Interviewer: The target is a pyrin domain-containing protein from Pelobates.

Target sequence: MARTTRGLILSALEDLLEVDFRRFKNHLNDATIITGFGPIPRGRLENADRMDTANIVYNHFSERNSLIATIITLEAIDQRSLADRLRNEIPANYQADLR

Starting nanobody, numbered sequentially along the chain: QVQLVETGGGLVQPGGSLKLSCAASGSSLSDYYNGWYRQAPGKQRELVATMLGEDLTISEDSVKGRFTISRDNAKNTVYLQMNSLKPEDTAVYYCNAISFRGRIKAYWGQGTQVTVSS

Here is the predicted structure of the unmutated complex.
């Protein structure tokens, strides 16, 4: 079965060490400026675990923006291998014809 | 650091086509992720298409198959080719450039109006 967008985000967050997961959450609101949406309330993120955070990101940014925000935030915290893995797992039906 | 100017908007009939341009100055667009977003009055800004590097583009279902994002690095310009336009495509279209080294920074253009009407 194809993975869901929320499941892809969660899988990436589960592979972060705790210190890097905190860095992810700290940078996540910088990514809101790429969509023109307001910030995620800090109270929602402060004690959110990886599943909570995946749900928050998915619901705040909409489906496709949530993947974009996650990839950019992982790259911003120097988690390039996780970002590359997520890029390679994006469903083909989300992808525009670039070529 | 980078400044973006959108052009190419206008009034077009349903079924028509437009090509938007986003010319960049101050930095090379090849160092950024680039996207097009749109905002209709009273609605949230929404994704149209984003290039996440040279090999990957993500777009919304509502425009898939009709709109194509592209980049010409020599002209430092990102394009949005819009075909089969519908009244629901009426919006201000914004391009962006996203830097993610260190802090995430997004640079936005001023927007260009696209109106699809009989």
């Amino acid at each position: 079965m194809a993975r869901t967008t929320r499941g892809l985000i969660l899988s990436a967050l589960e592979d972060l060490l705790e210190v890097d997961f905190r860095r992810f959450k700290n940078h996540l609101n910088d990514a809101t400026i790429i969509t023109g949406f307001g910030p995620i309330p800090r109270g929602r993120l402060e004690n959110a675990d990886r599943m909570d955070t995946a749900n928050i990101v998915y619901n705040h940014f909409s489906e496709r923006n949530s993947l974009i925000a996650t990839i950019i935030t992982l790259e911003a915290i120097d988690q390039r291998s996780l970002a590359d893995r997520l890029r390679n797992e994006i469903p083909a039906n989300y992808q525009a014809d670039l070529r | 650091q980078v400044q973006l100017v959108e052009t190419g908007g206008g009034l077009v009939q349903p079924g028509g086509s437009l090509k938007l341009s986003c010319a960049a100055s101050g930095s090379s667009l090849s160092d950024y992720y680039n996207g097009w977003y749109r905002q209709a009055p009273g609605k949230q800004r929404e994704l149209v298409a984003t290039m996440l590097g040279e090999d990957l583009t993500i777009s919304e279902d509502s425009v898939k198959g009709r709109f194509t994002i592209s980049r010409d690095n020599a002209k430092n310009t990102v394009y949005l080719q819009m075909n089969s336009l519908k009244p629901e495509d009426t919006a201000v279209y914004y391009c962006n450039a996203i830097s993610f080294r260190g802090r995430i920074k997004a640079y936005w253009g001023q927007g260009t109006q696209v109106t699809v009407s009989s």

Designer: Every structure and outcome here is a model's prediction, not a laboratory measurement.

Interviewer: The first candidate is L52I. In the binder's CDR2, L52 lies against target I68, and its backbone hydrogen-bonds to target R87.

Designer: It is inferior by the score to the starting design, which remains the reference. I52 touches R87 but loses the hydrogen bond and I68. Branching nearer the backbone probably fits this spot less well.

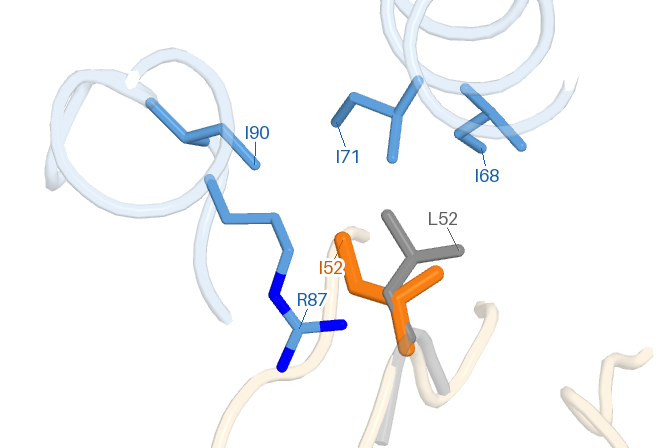
L52I near I68, I71 and R87, with the old side chain gray, the new one orange and target residues blue. Each close-up shows one of several predicted models, with close polar atoms joined by dashes; a bond that most other predictions lack is treated as absent in the text.

Interviewer: What about L52Y/E54K, which replaces that leucine along with a CDR2 glutamate that has no steady target contact?

Designer: By the score it is far inferior, and no reliable binding pose emerges. Tyrosine may be too bulky, or the charge reversal may hurt; the pair cannot tell us which.

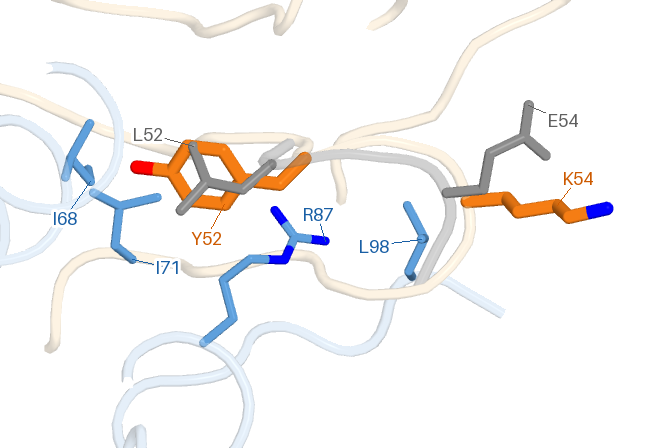
L52Y/E54K laid onto the reference's pose, near target I68, I71, R87 and L98.

Interviewer: L56F changes a CDR2 leucine resting on target R87, I90 and Q95.

Designer: This candidate is superior by the score and becomes the reference. F56 keeps the same partners, and binder L52 gains target I71, though binder I58 loses I90. The flat ring probably covers this patch more fully.

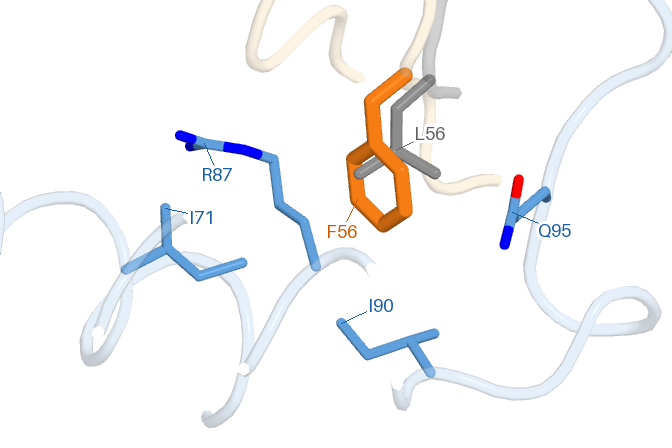
L56F beside target I71, R87, I90 and Q95.

Interviewer: In CDR3, F100 leans on target E75. How does F100Y fare?

Designer: It comes out level, so F100 stays. Tyrosine makes the same contact, and its hydroxyl finds no evident partner.

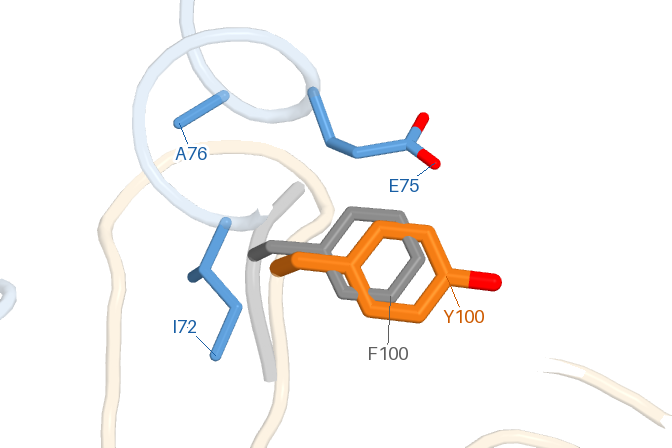
F100Y near target I72, E75 and A76.

Interviewer: And I104L? This CDR3 isoleucine touches target D30, A31, I34, I72, T73 and A76.

Designer: The score rates it inferior. L104 gives up T73, while binder L52 and I98 lose target I72. The two side chains are equal in size, so shape is the likely issue.

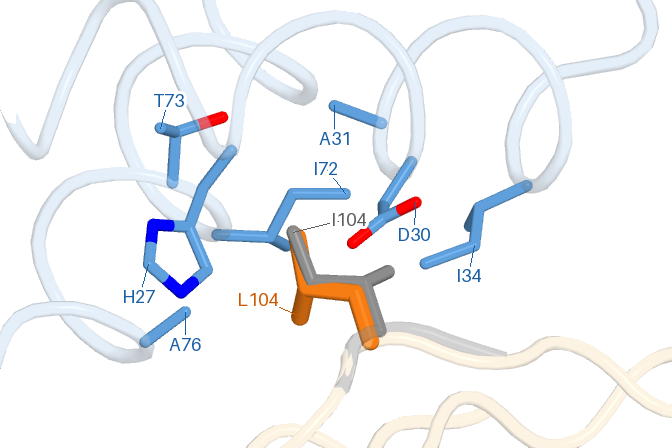
I104L among target A31, I34, I72, T73 and A76.

Interviewer: T50I/I58V alters two CDR2 residues that meet target I68, with I58 also touching R64.

Designer: That pair is far inferior by the score. Both keep their partners, but binder Y37 loses its hydrogen bond to target N65, L47 leaves I68, and S59 loses its backbone bond to Y94. The binder may sit differently, though neither swap can be blamed alone.

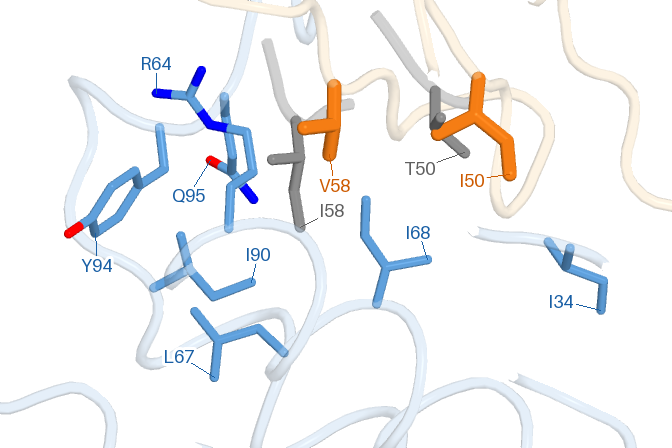
T50I/I58V near target R64, L67, I68 and Y94.

Interviewer: Next is I98W/S99E in CDR3. I98 contacts target I34 and I72, while S99 has no consistent partner.

Designer: The score finds it superior, and both swaps join L56F in the reference. W98 lies against target I33, I68 and I72 and hydrogen-bonds to the I33 backbone, although binder R103 loses its salt bridge to D30. Tryptophan plausibly suits this hydrophobic patch, offering a broad ring and a hydrogen-bond donor. E99 makes no steady contact, but its share is not separated out.

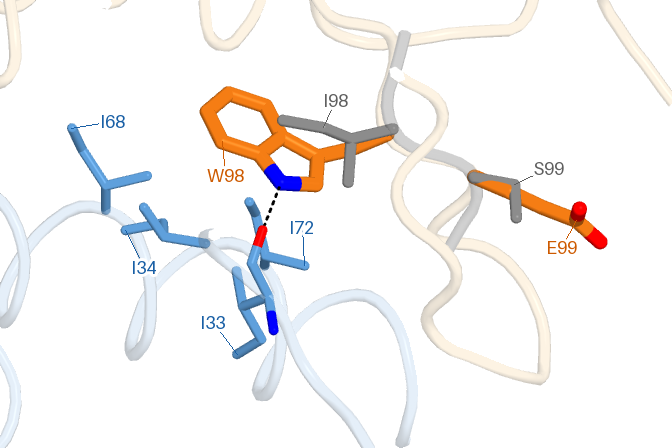
I98W/S99E with target I33, I34, I68 and I72.

Interviewer: What does G102I do, where the CDR3 glycine only grazes target H27 and A76?

Designer: The score is about unchanged, so glycine stays. I102 merely brushes H27, and binder F100 loses a backbone hydrogen bond to A76. The added bulk seems to find little to grip.

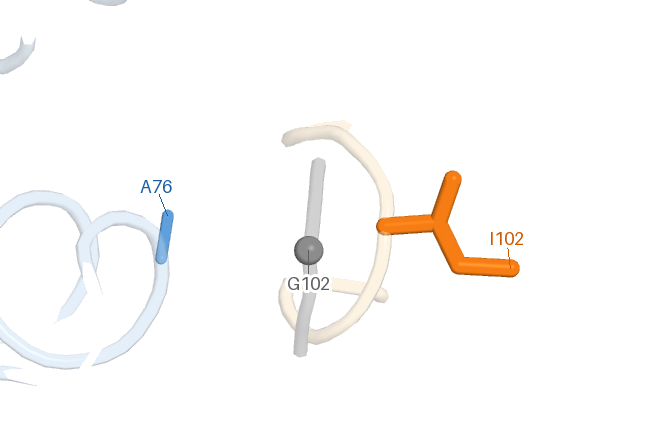
G102I near target A76.

Interviewer: M51Y replaces a CDR2 methionine with no stable target contact.

Designer: It proves far inferior by the score. Y51 has no steady partner either. Binder Y33 and L52 gain contacts, but framework Y37, Q44 and L47 lose target N65, F37 and I68, respectively. Position 51 may support the loop's shape, though the contacts don't establish that.

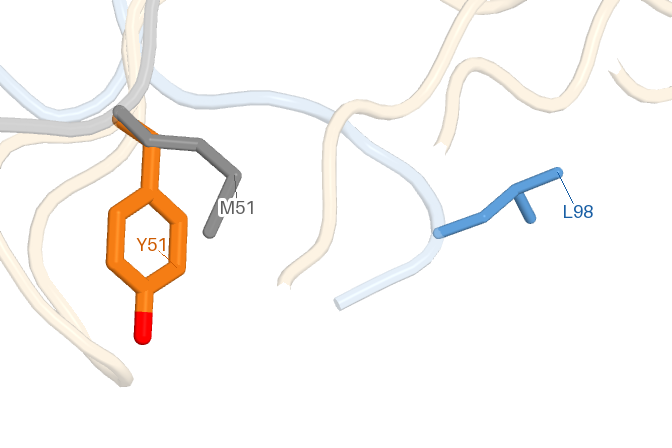
M51Y with target L98.

Interviewer: Then T57I, also in CDR2. The threonine hydrogen-bonds to the backbone of target A96 and touches A96 and L98.

Designer: This one is on a par with the reference and is not kept. I57 touches both and bonds to A96 through its own backbone, so the hydroxyl appears dispensable.

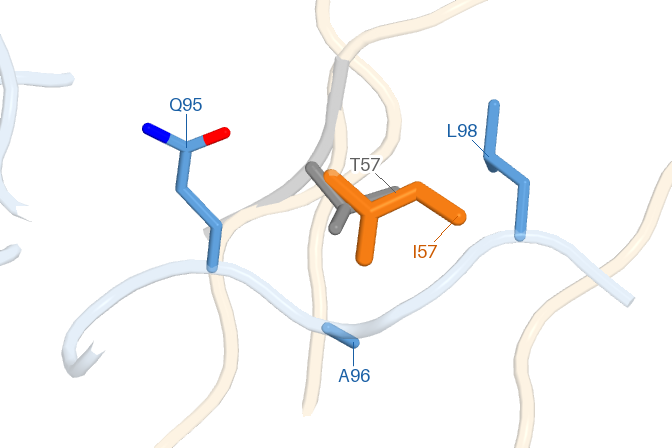
T57I beside target Q95, A96 and L98.

Interviewer: In CDR1, Y33 rests on target E75 and hydrogen-bonds to E75 and R87. What happens with Y33K?

Designer: By the score, it is far inferior. K33 hardly reaches E75, both hydrogen bonds go, and several framework contacts are lost. A flexible positive side chain apparently cannot replace a ring that holds a hydroxyl between opposite charges.

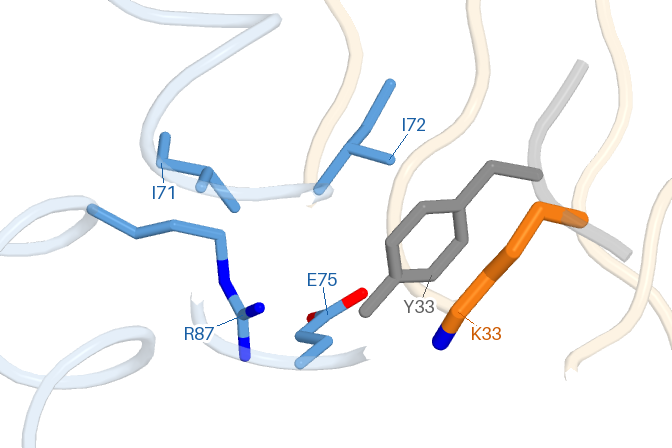
Y33K near target I71, I72, E75 and R87.

Interviewer: Consider I58L/R103K. I58 meets target R64 and I68, and CDR3's R103 now only skims H27 and A76.

Designer: The result is comparable, and the reference stands. L58 keeps I68 and trades R64 for Y94, while K103 stays as peripheral as arginine. Both swaps preserve the chemistry, which probably explains the tolerance.

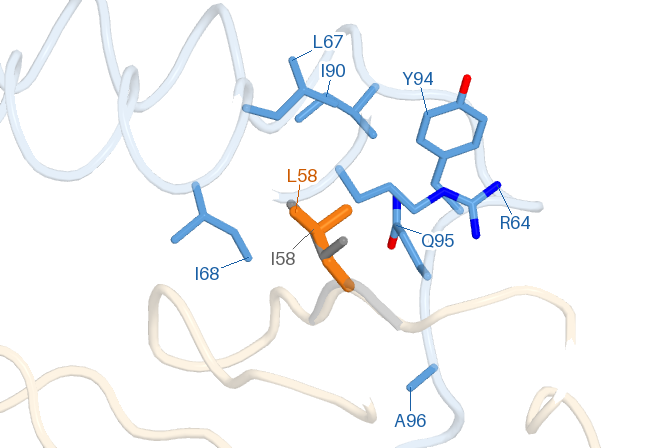
I58L among target R64, I68, I90 and Y94.

Interviewer: I58D/F100H changes that same isoleucine, plus the phenylalanine that touches target E75 and shares a backbone hydrogen bond with A76.

Designer: The score ranks it far inferior, with no dependable placement on the target. Burying a charge beside I68 would be costly, but the histidine may also contribute.

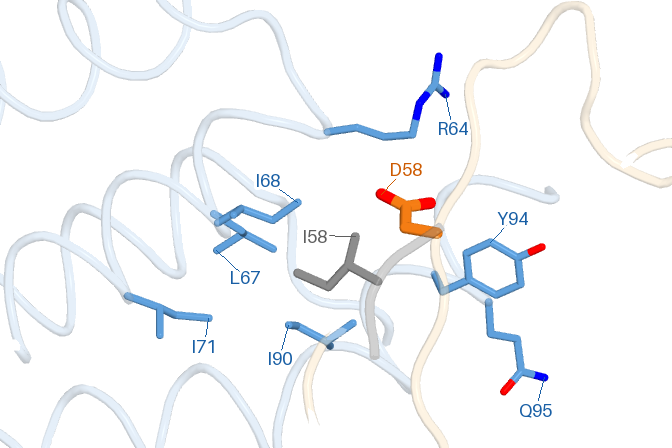
I58D among target R64, L67, I68 and I90.

Interviewer: How about A106I? This CDR3 alanine makes only faint contact with target T32 and I33.

Designer: It is inferior by the score. I106 comes near T32 through T35 without settling against them, and binder W108 loses target I34. The larger side chain may crowd its neighbor.

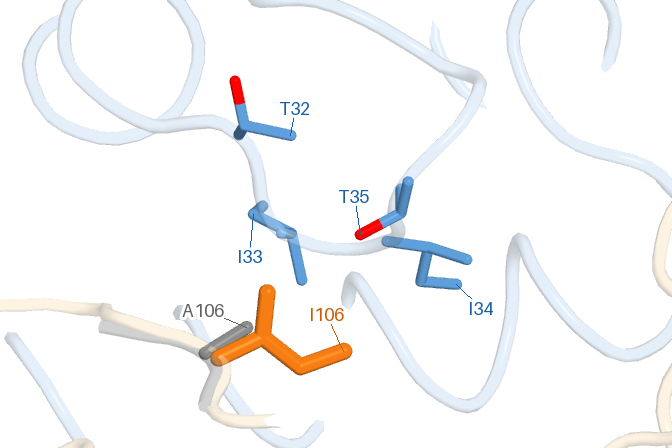
A106I along target T32, I33, I34 and T35.

Interviewer: W98G removes the side chain that touches target I33, I68 and I72 and bonds to the I33 backbone.

Designer: That candidate is far inferior by the score, and the model cannot place it with confidence. Glycine likely leaves the hydrophobic patch uncovered and loosens CDR3.

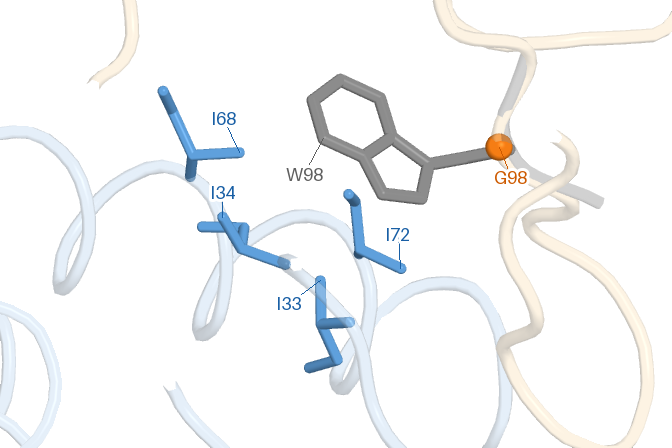
W98G laid onto the reference's pose, near target I33, I34, I68 and I72.

Interviewer: And Y33D, replacing the tyrosine that links target E75 and R87?

Designer: Far inferior by the score, with no convincing pose. Aspartate is short and may repel E75. Since both charges fare badly here, tyrosine's ring and reach probably matter.

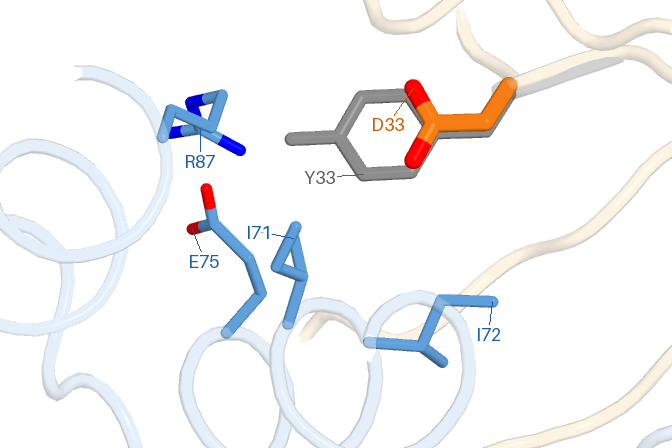
Y33D laid onto the reference's pose, near target I71, I72, E75 and R87.

Interviewer: Which design is best overall?

Designer: The one carrying L56F/I98W/S99E. It is far superior to the start by the score, and its interface is confidently predicted.

Its sequence: QVQLVETGGGLVQPGGSLKLSCAASGSSLSDYYNGWYRQAPGKQRELVATMLGEDFTISEDSVKGRFTISRDNAKNTVYLQMNSLKPEDTAVYYCNAWEFRGRIKAYWGQGTQVTVSS

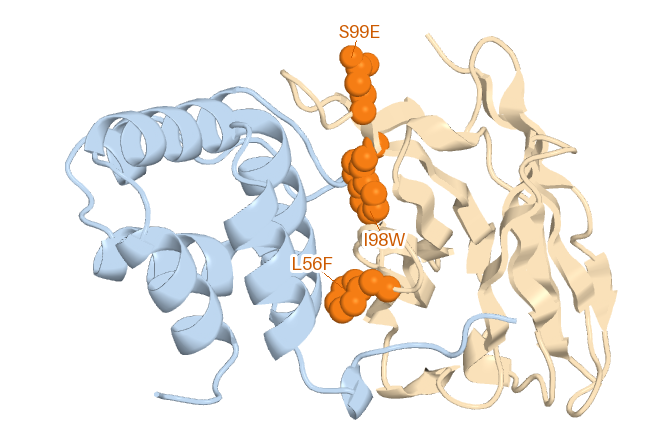
The whole final complex, target pale blue and binder pale orange, with side chains that differ from the start as orange spheres.

Interviewer: What does this target want from a binder?

Designer: The predictions favor well-fitted hydrophobic side chains over target I33, I68 and I72: tryptophan at binder position 98, leucine at 52, isoleucine at 104, and isoleucine or probably leucine at 58. They also favor phenylalanine at 56, against target R87, I90 and Q95, and tyrosine at 33, bridging E75 and R87. Position 100 accepts phenylalanine or tyrosine.

Around these, the modelled interface uses backbone hydrogen bonds from binder S59 to target Y94, a salt bridge from D61 to R64, and framework contacts through Y37, Q44 and L47, whose loss accompanies several large setbacks. Binder positions 57 and 102, and probably 103, tolerate the swaps tried without gaining from them.

The predictions argue against charge at 33 and probably 58, glycine at 98, a ring at 51, extra bulk at 106, and treating leucine and isoleucine as interchangeable at 52 or 104.